# Single-residue replacements in a minibinder designed against isochorismate hydrolase

The surface covered by the binder on isochorismate hydrolase from *Methylophilus* combined a helical stretch bearing serine and valine side chains, parts of neighboring strands, and several loops presenting prolines, polar groups and acidic residues. The binder was a helical miniprotein of 67 residues.

Target sequence: MNHVIASTDAVWMLVDVQTRLCSVMPATQLATVVKNIQRLIQGAQMLNIPLWVTEQYPEKLGETLPELQMMLPEYTPHYSKLAFSAWRESALQESSVSVAPQVVLFGLEAHICVLQTALDALAAGKQVFVVEDAVISRAESNRDNAIARLRDAGCIITNTESMLFEPLQSATHPQFKAISALIR

Starting binder sequence: MKKTIETIAAGKFAPPRAIKLARLFAKHREKLTDQEWKDLKSAFKNYVKKHPEAKEEIKKIIDEAEQ

Structure prediction before any mutation:
């Protein structure tokens, strides 16, 4: 596998960005992370990259944030789970995740559901990308530790802008201007 | 049956998204069991009934994966 995202080899996973979970996150950092997640959702739509959503125990923790849900392509698959890792319940049920060699993770919490999903995806032989400016934890030190641990485990730690531009490969791509506008 | 396969069969994805999914599954055909591949082909057959404008591209993708 090469270390660059290809739109035909990747699925993107929005992990557990839910109303109640978000209500306990640090507000300034959350606003930045949500903006980056909005950029990723719109980019996946523009590039027709498969996007998959998980929700932890939504009866208790709420549904995906309305400002994200309204941007998701119609009929985007949503899976609820009780396990922290999406790999143990939801990912095994999703056909695109089972075949795709590349998995891109963003959401919360970086040190719980994102961490455990990433480690399980690595163990399943996937090339795992973690979008560091689109993950968050209640305590910043937990996010920082999770990112360091995932880098050491073999995840590719990347950022929102890189993840939007890598599938383009060239400024001649038909979607270049639309993707560039997301970052402004 | 997985939700993505069911959504394909119901014709609910816009054609560019369905074509991208067809390419993903076809490119990695070797990771699918024969039954899974059969189920995917059936789902795309139903999809193109609802979206005839995508029929040629999806058929080409599937035919290439079977050579």
């Amino acid at each position: 596998m090469n270390h660059v995202i290809a739109s035909t080899d990747a699925v993107w996973m929005l992990v557990d960005v839910q109303t109640r979970l978000c209500s306990v996150m640090p507000a300034t950092q959350l606003a930045t992370v949500v903006k980056n997640i909005q950029r990723l959702i719109q980019g996946a739509q523009m590039l027709n990259i498969p996007l998959w959503v998980t929700e932890q125990y939504p009866e208790k923790l709420g549904e995906t944030l309305p400002e994200l849900q309204m941007m998701l392509p119609e009929y985007t698959p949503h899976y609820s789970k009780l396990a922290f890792s999406a790999w143990r319940e939801s990912a095994l049920q999703e056909s695109s995740v089972s075949v795709a060699p590349q998995v891109v993770l963003f959401g919360l919490e970086a040190h719980i559901c994102v961490l455990q999903t990433a480690l399980d995806a690595l163990a399943a032989g996937k090339q795992v990308f973690v979008v560091e400016d689109a993950v968050i934890s209640r305590a910043e030190s937990n996010r920082d530790n999770a990112i360091a641990r995932l880098r050491d485990a073999g995840c590719i730690i990347t950022n929102t802008e890189s993840m939007l531009f890598e599938p383009l490969q060239s400024a001649t791509h038909p979607q270049f201007k639309a993707i560039s506008a997301l970052i402004r | 049956m997985k939700k993505t396969i069911e959504t394909i069969a119901a014709g609910k994805f816009a054609p560019p998204r369905a074509i991208k999914l067809a390419r993903l599954f076809a490119k990695h055909r070797e990771k699918l069991t024969d039954q899974e591949w059969k189920d995917l082909k059936s789902a795309f057959k139903n999809y193109v009934k609802k979206h005839p404008e995508a029929k040629e591209e999806i058929k080409k993708i599937i035919d290439e994966a079977e050579q």

All structures were computed, and the effects on binding were estimated from them without experimental testing. Each mutant was compared with the parent sequence, meaning the best design available at that point, and a replacement was carried forward only where stated.

## The N-terminal helix and the following loop

In the first mutant, K3L, leucine replaced binder Lys3, which had hydrogen-bonded to the backbone of target His78 and rested against target Tyr79. Predicted binding was greatly diminished. The mutant could not be placed reliably on the target. Leucine has no side-chain hydrogen-bond donor, so loss of the link to the target backbone was a plausible cause in this starting arrangement.

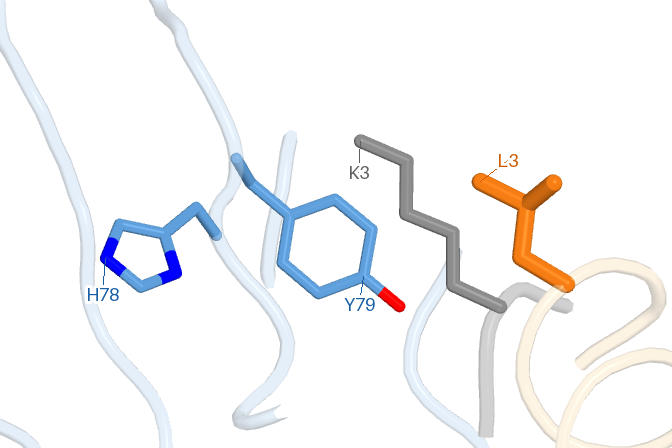
K3L laid onto the parent's pose near target His78 and Tyr79, with the old side chain in gray, the new one in orange and target residues in blue. These views use one predicted model apiece and draw its polar contacts as dashes; the description keeps to bonds found in a majority of the models.

F13Y added a hydroxyl group to binder Phe13, a loop residue that only grazed target Tyr75. Here the replacement lowered predicted binding, and the model gave no dependable arrangement of the complex. The hydroxyl may have been costly to shield from water without a partner, although the faint original contact offered little explanation.

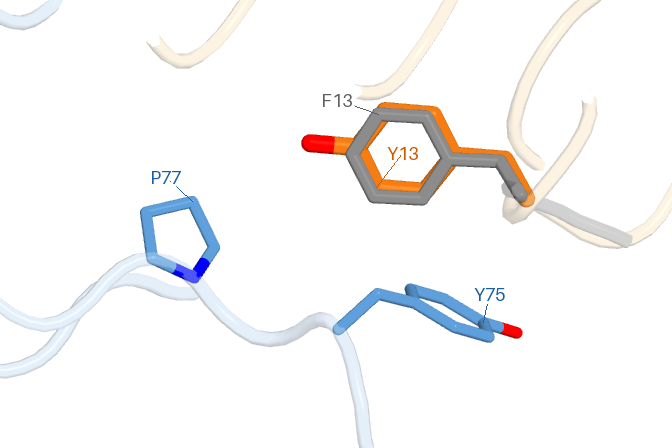
F13Y shown with target Tyr75 and Pro77.

K2H exchanged binder Lys2, which lay at the limit of contact with target Gln93, Glu94 and Ser95, for histidine. When the mutant was assessed against the parent sequence, its predicted binding was judged about equivalent, and lysine was retained. The histidine lay against target Gln93 and Ser95 and hydrogen-bonded to the backbone of both. Such bonds may have done little more than replace bonds to water.

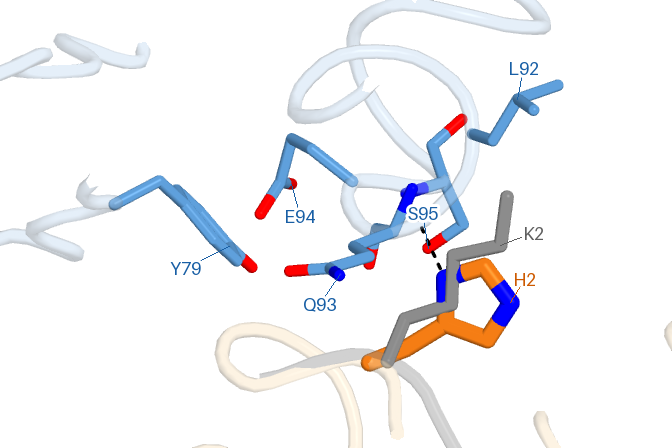
K2H shown with target Tyr79, Leu92, Gln93, Glu94 and Ser95.

## The early turns of helix 2

P16T placed threonine at binder Pro16, early in helix 2, where the proline made marginal contact with target Asn48. Computed binding to the target was sharply diminished. No trustworthy pose emerged. Proline restricts the backbone and is often well suited to the first turn of a helix, so it may have mattered more for the binder's local shape than for direct contact.

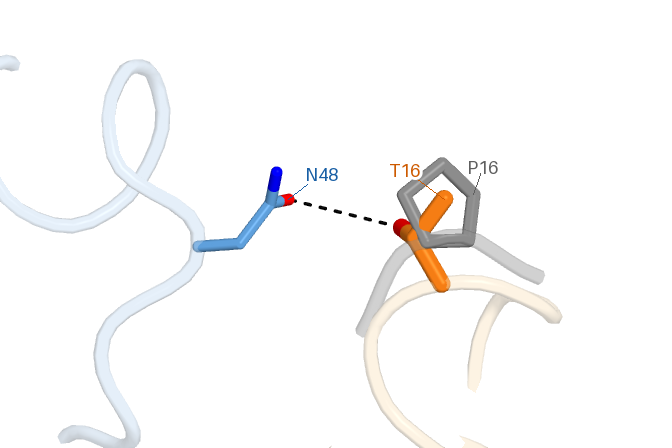
P16T shown with target Asn48.

K20G removed the side chain of binder Lys20, which had hydrogen-bonded to target Ser7 and the backbone of target Leu47 while lying against target Asn48. Here the replacement raised predicted binding by a large margin, and the mutant became the parent sequence.

The glycine only brushed target Asn48 and Pro50, but the binder as a whole shifted. Binder Lys3 left target His78 and Tyr79, binder Thr4 traded its hydrogen bond with target Glu94 for one with target Ser95, and the backbone of binder Met1 bonded to the same serine. Because glycine usually destabilizes a helix, the gain probably came from removing bulk: the lysine, despite its hydrogen bonds, may have obstructed a better overall fit.

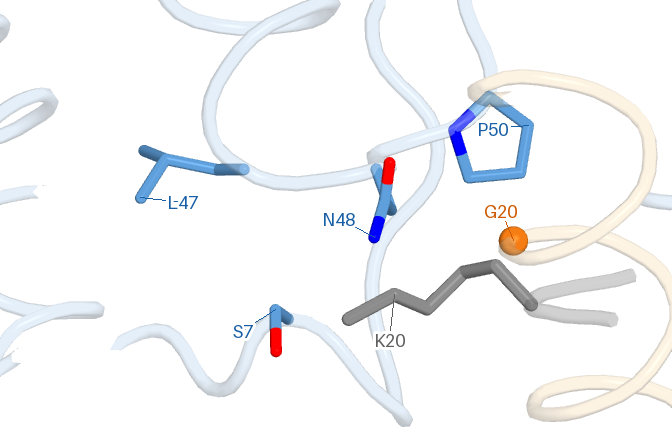
K20G shown with target Ser7, Leu47, Asn48 and Pro50.

## The N-terminus

M1N substituted asparagine for binder Met1, which now leaned on target Ser95 and hydrogen-bonded to it through the main chain. Compared with the parent sequence, the mutant was predicted to bind far worse. Its position on the target was left uncertain. Asparagine could in principle have made the same backbone bond, which suggested that the longer, nonpolar methionine side chain had contributed in its own right.

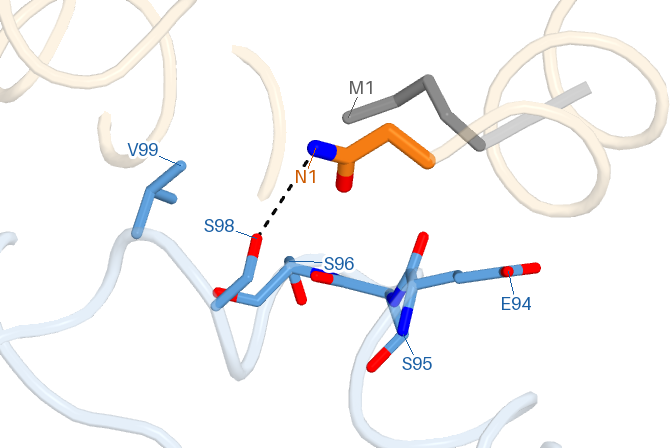
M1N shown with target Glu94, Ser95, Ser96, Ser98 and Val99.

## The target-facing side of helix 2

G20H introduced an imidazole ring at binder Gly20, which lay just within reach of target Asn48 and Pro50. Modeled binding was strongly diminished, and the complex could not be modeled with confidence. With both lysine and histidine ranking far below glycine, the simplest inference was that the favored pose left little room for a large side chain here.

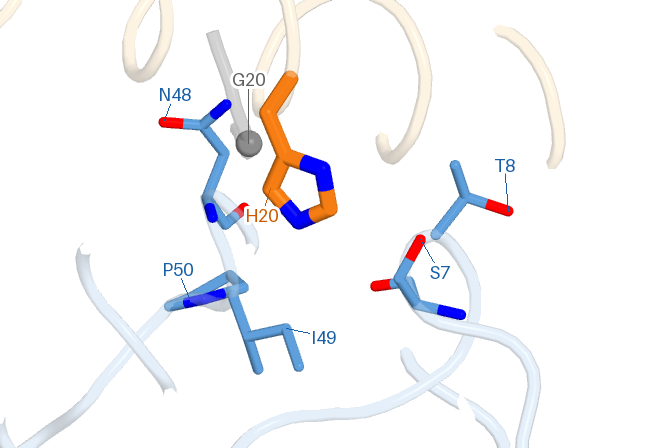
G20H shown with target Ser7, Thr8, Asn48, Ile49 and Pro50.

H28K replaced binder His28, which hydrogen-bonded to target Asp9 and the backbone of target Thr8 and sat against target Val99 and Pro101. Here lysine lowered expected binding steeply. No reliable pose was obtained. Although lysine might have paired with the aspartate, its flexible chain probably could not reproduce a compact ring that offered polar edges to one loop and a flat face to nearby nonpolar residues.

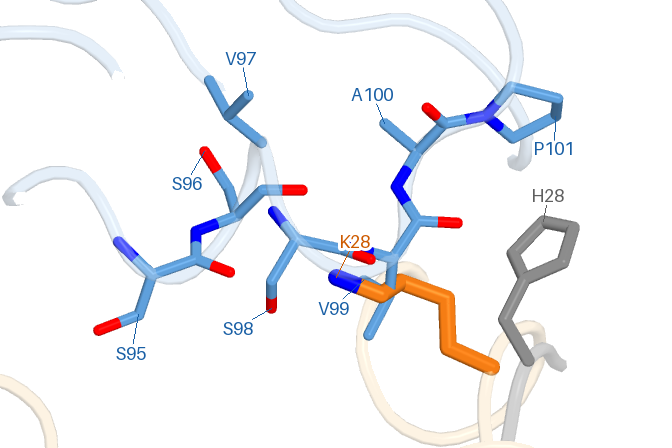
H28K laid onto the parent's pose beside the target segment from Ser95 to Pro101.

L21V shortened binder Leu21, a side chain in contact with target Pro50. Set against the parent sequence, the mutant was judged worse in predicted binding. Valine still met target Pro50 and also reached target Ser96, while binder Leu24 gained contact with that proline. Binder Met1 and Thr4, however, moved their hydrogen bonds from target Ser95 to the backbone of target Glu94. The shorter, β-branched residue may have seated the binder less favorably, and it is also a poorer helix former.

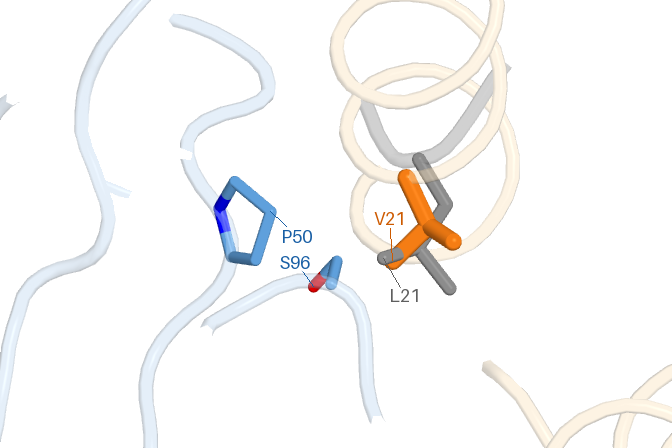
L21V shown with target Pro50 and Ser96.

R23H put histidine in place of binder Arg23, which rested on target Thr8. Predicted binding to the target was enhanced, and K20G/R23H became the parent sequence. Histidine touched the same threonine, so the contacts did not account for the gain. One possibility was that a compact ring gave up less conformational freedom on binding than the long arginine chain.

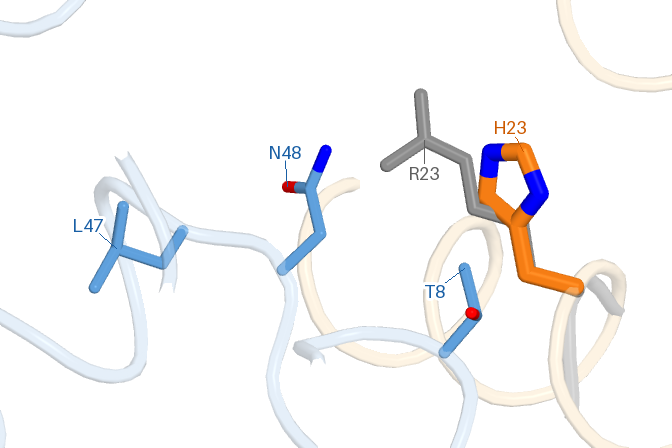
R23H shown with target Thr8, Leu47 and Asn48.

H23M then exchanged binder His23, still adjoining target Thr8, for methionine. Here the replacement lowered computed binding. Methionine also kept the contact, leaving the three residues indistinguishable by their partner. That arginine and methionine, one charged and one nonpolar, both trailed histidine was consistent with a preference for a short ring over a flexible chain.

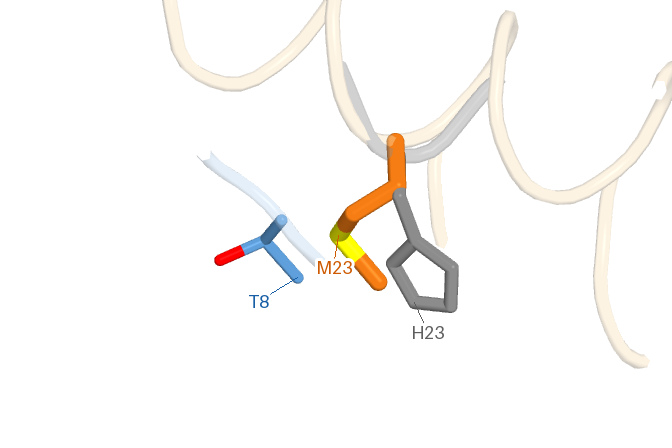
H23M shown with target Thr8.

## The periphery at helix 4

E57W introduced tryptophan at binder Glu57, which made only glancing contact with target Asn48. Relative to the parent sequence, predicted binding was judged far worse. The tryptophan likewise scarcely reached that asparagine, and the contacts left the loss unexplained. Exchanging a well-solvated charge for a large aromatic group may have disturbed the binder itself without burying useful target surface.

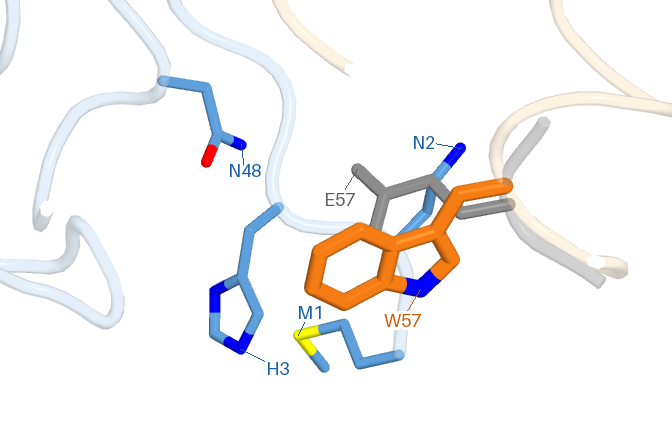
E57W shown with target Met1, Asn2, His3 and Asn48.

## The surface around target Pro50 and Val99

L21F enlarged binder Leu21, the residue seated on target Pro50. Expected binding was greatly diminished, and the model did not settle on a credible complex. Both phenylalanine and valine had now ranked below leucine, so hydrophobicity alone appeared insufficient. The site probably selected for leucine's size and shape, with a rigid aromatic ring being the harder to accommodate.

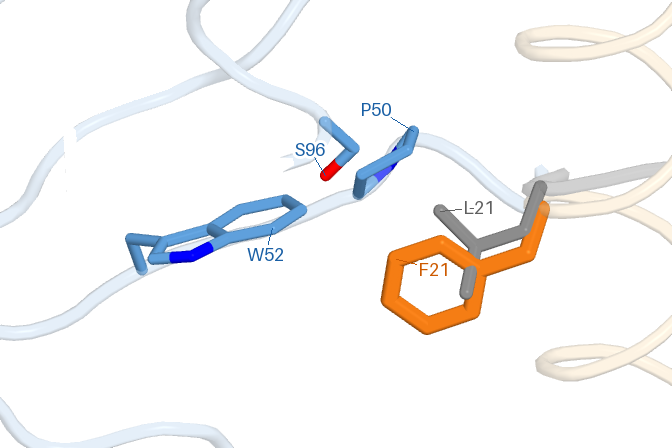
L21F shown with target Pro50, Trp52 and Ser96.

K31D reversed the charge of binder Lys31, which ran alongside target Val99 and hydrogen-bonded to its backbone. Here aspartate lowered predicted binding severely, and the mutant's placement was unreliable. Aspartate has neither a long aliphatic stem to cover the valine nor an amino group to donate to a backbone carbonyl, so both interactions were probably forfeited.

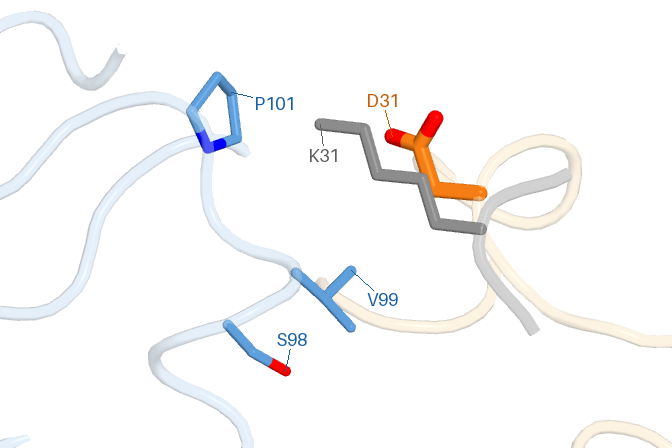
K31D shown with target Ser98, Val99 and Pro101.

L24W placed tryptophan at binder Leu24, which was nestled among target Asp9, Ser96, Val99 and Ala100. In comparison with the parent sequence, the mutant's modeled binding was judged far worse. No well-defined pose was found. Since the leucine was already closely surrounded, the much larger indole probably could not fit without pushing helix 2 away from the target.

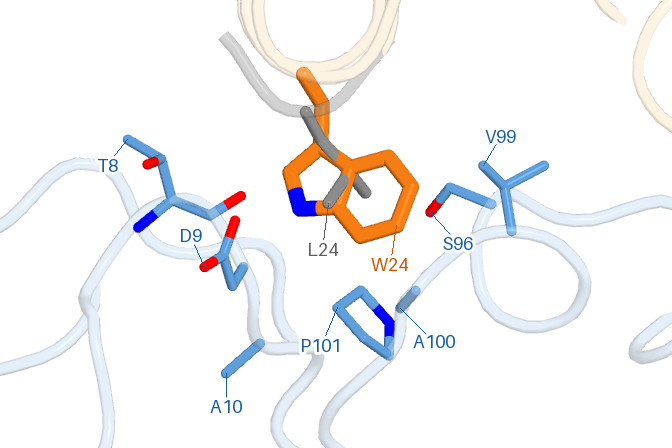
L24W shown with target Thr8, Asp9, Ala10, Ser96, Val99, Ala100 and Pro101.

L32M substituted methionine for binder Leu32, which contacted target Val99 from the loop after helix 2. Predicted binding was diminished. Methionine only skimmed the valine, and at the opposite end of the helix binder Pro16 lost its contact with target Asn48. The branched leucine probably fitted the valine more snugly and may thereby have helped to position the whole helix.

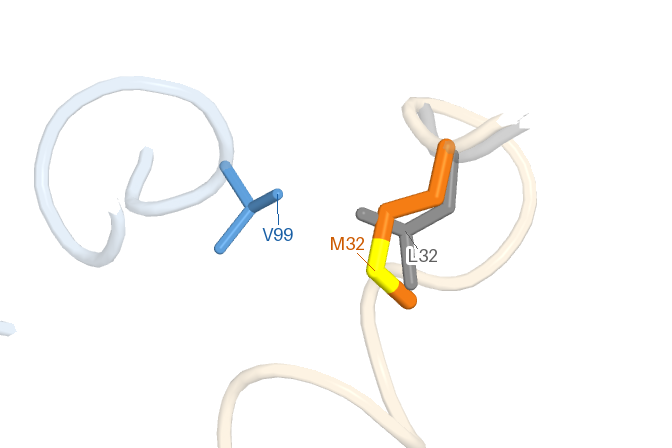
L32M shown with target Val99.

## The surface around target Gln45 and Asn48

P16R introduced arginine at binder Pro16, which in the parent sequence now lay against target Gln45 and Asn48. Here the replacement lowered computed binding by a wide margin. Arginine retained only the asparagine contact, and neighboring interactions were lost: binder Ala14 left target Pro73, binder Ile19 left target Asn48, and binder Arg17 gave up its salt bridge with target Glu94. Together with P16T, this suggested that proline held the start of helix 2 in a shape that let its neighbors reach the target.

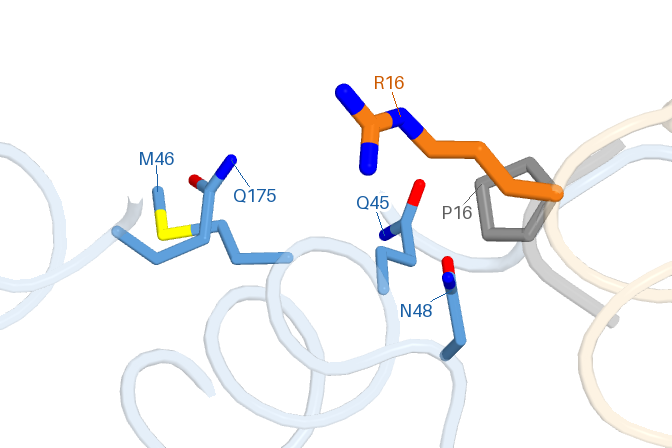
P16R shown with target Gln45, Met46, Asn48 and Gln175.

## The complete interface

The best design of the series was K20G/R23H. It was predicted to bind far better than the starting sequence, and its interface was modeled with confidence.

Final binder sequence: MKKTIETIAAGKFAPPRAIGLAHLFAKHREKLTDQEWKDLKSAFKNYVKKHPEAKEEIKKIIDEAEQ

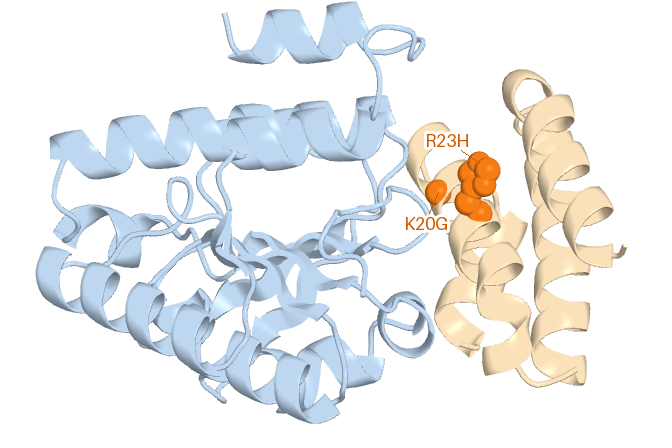
The final complex, with the target in pale blue, the binder in pale orange and the side chains that differ from the start (K20G/R23H) as orange spheres.

The predictions favored a binder that laid helix 2 along the target with closely fitted nonpolar side chains. Leucine was preferred at binder position 21 against target Pro50, at position 24 among target Asp9, Ser96, Val99 and Ala100, and at position 32 against target Val99. Beside these, the models favored residues that combined packing with hydrogen bonding, namely binder His28 at target Asp9 and binder Lys31 at target Val99. Binder Phe25 added nonpolar contact, and binder Arg17 and Lys27 formed salt bridges with target Glu94 and Asp9, respectively, although these positions were not varied.

Elsewhere on the binder, the preferred residues among those tried were glycine at position 20, where space appeared limited, rigid proline at 16, compact histidine at 23, and nonpolar methionine and phenylalanine at 1 and 13. The predictions disfavored large side chains at binder position 20, aromatic enlargement at 21, 24 or 57, shortening at 21, and a negative charge at 31, as well as leucine at position 3 in the starting pose. Overall, they favored side chains whose size and shape let the whole helix sit well on the target, even at the expense of individual hydrogen bonds.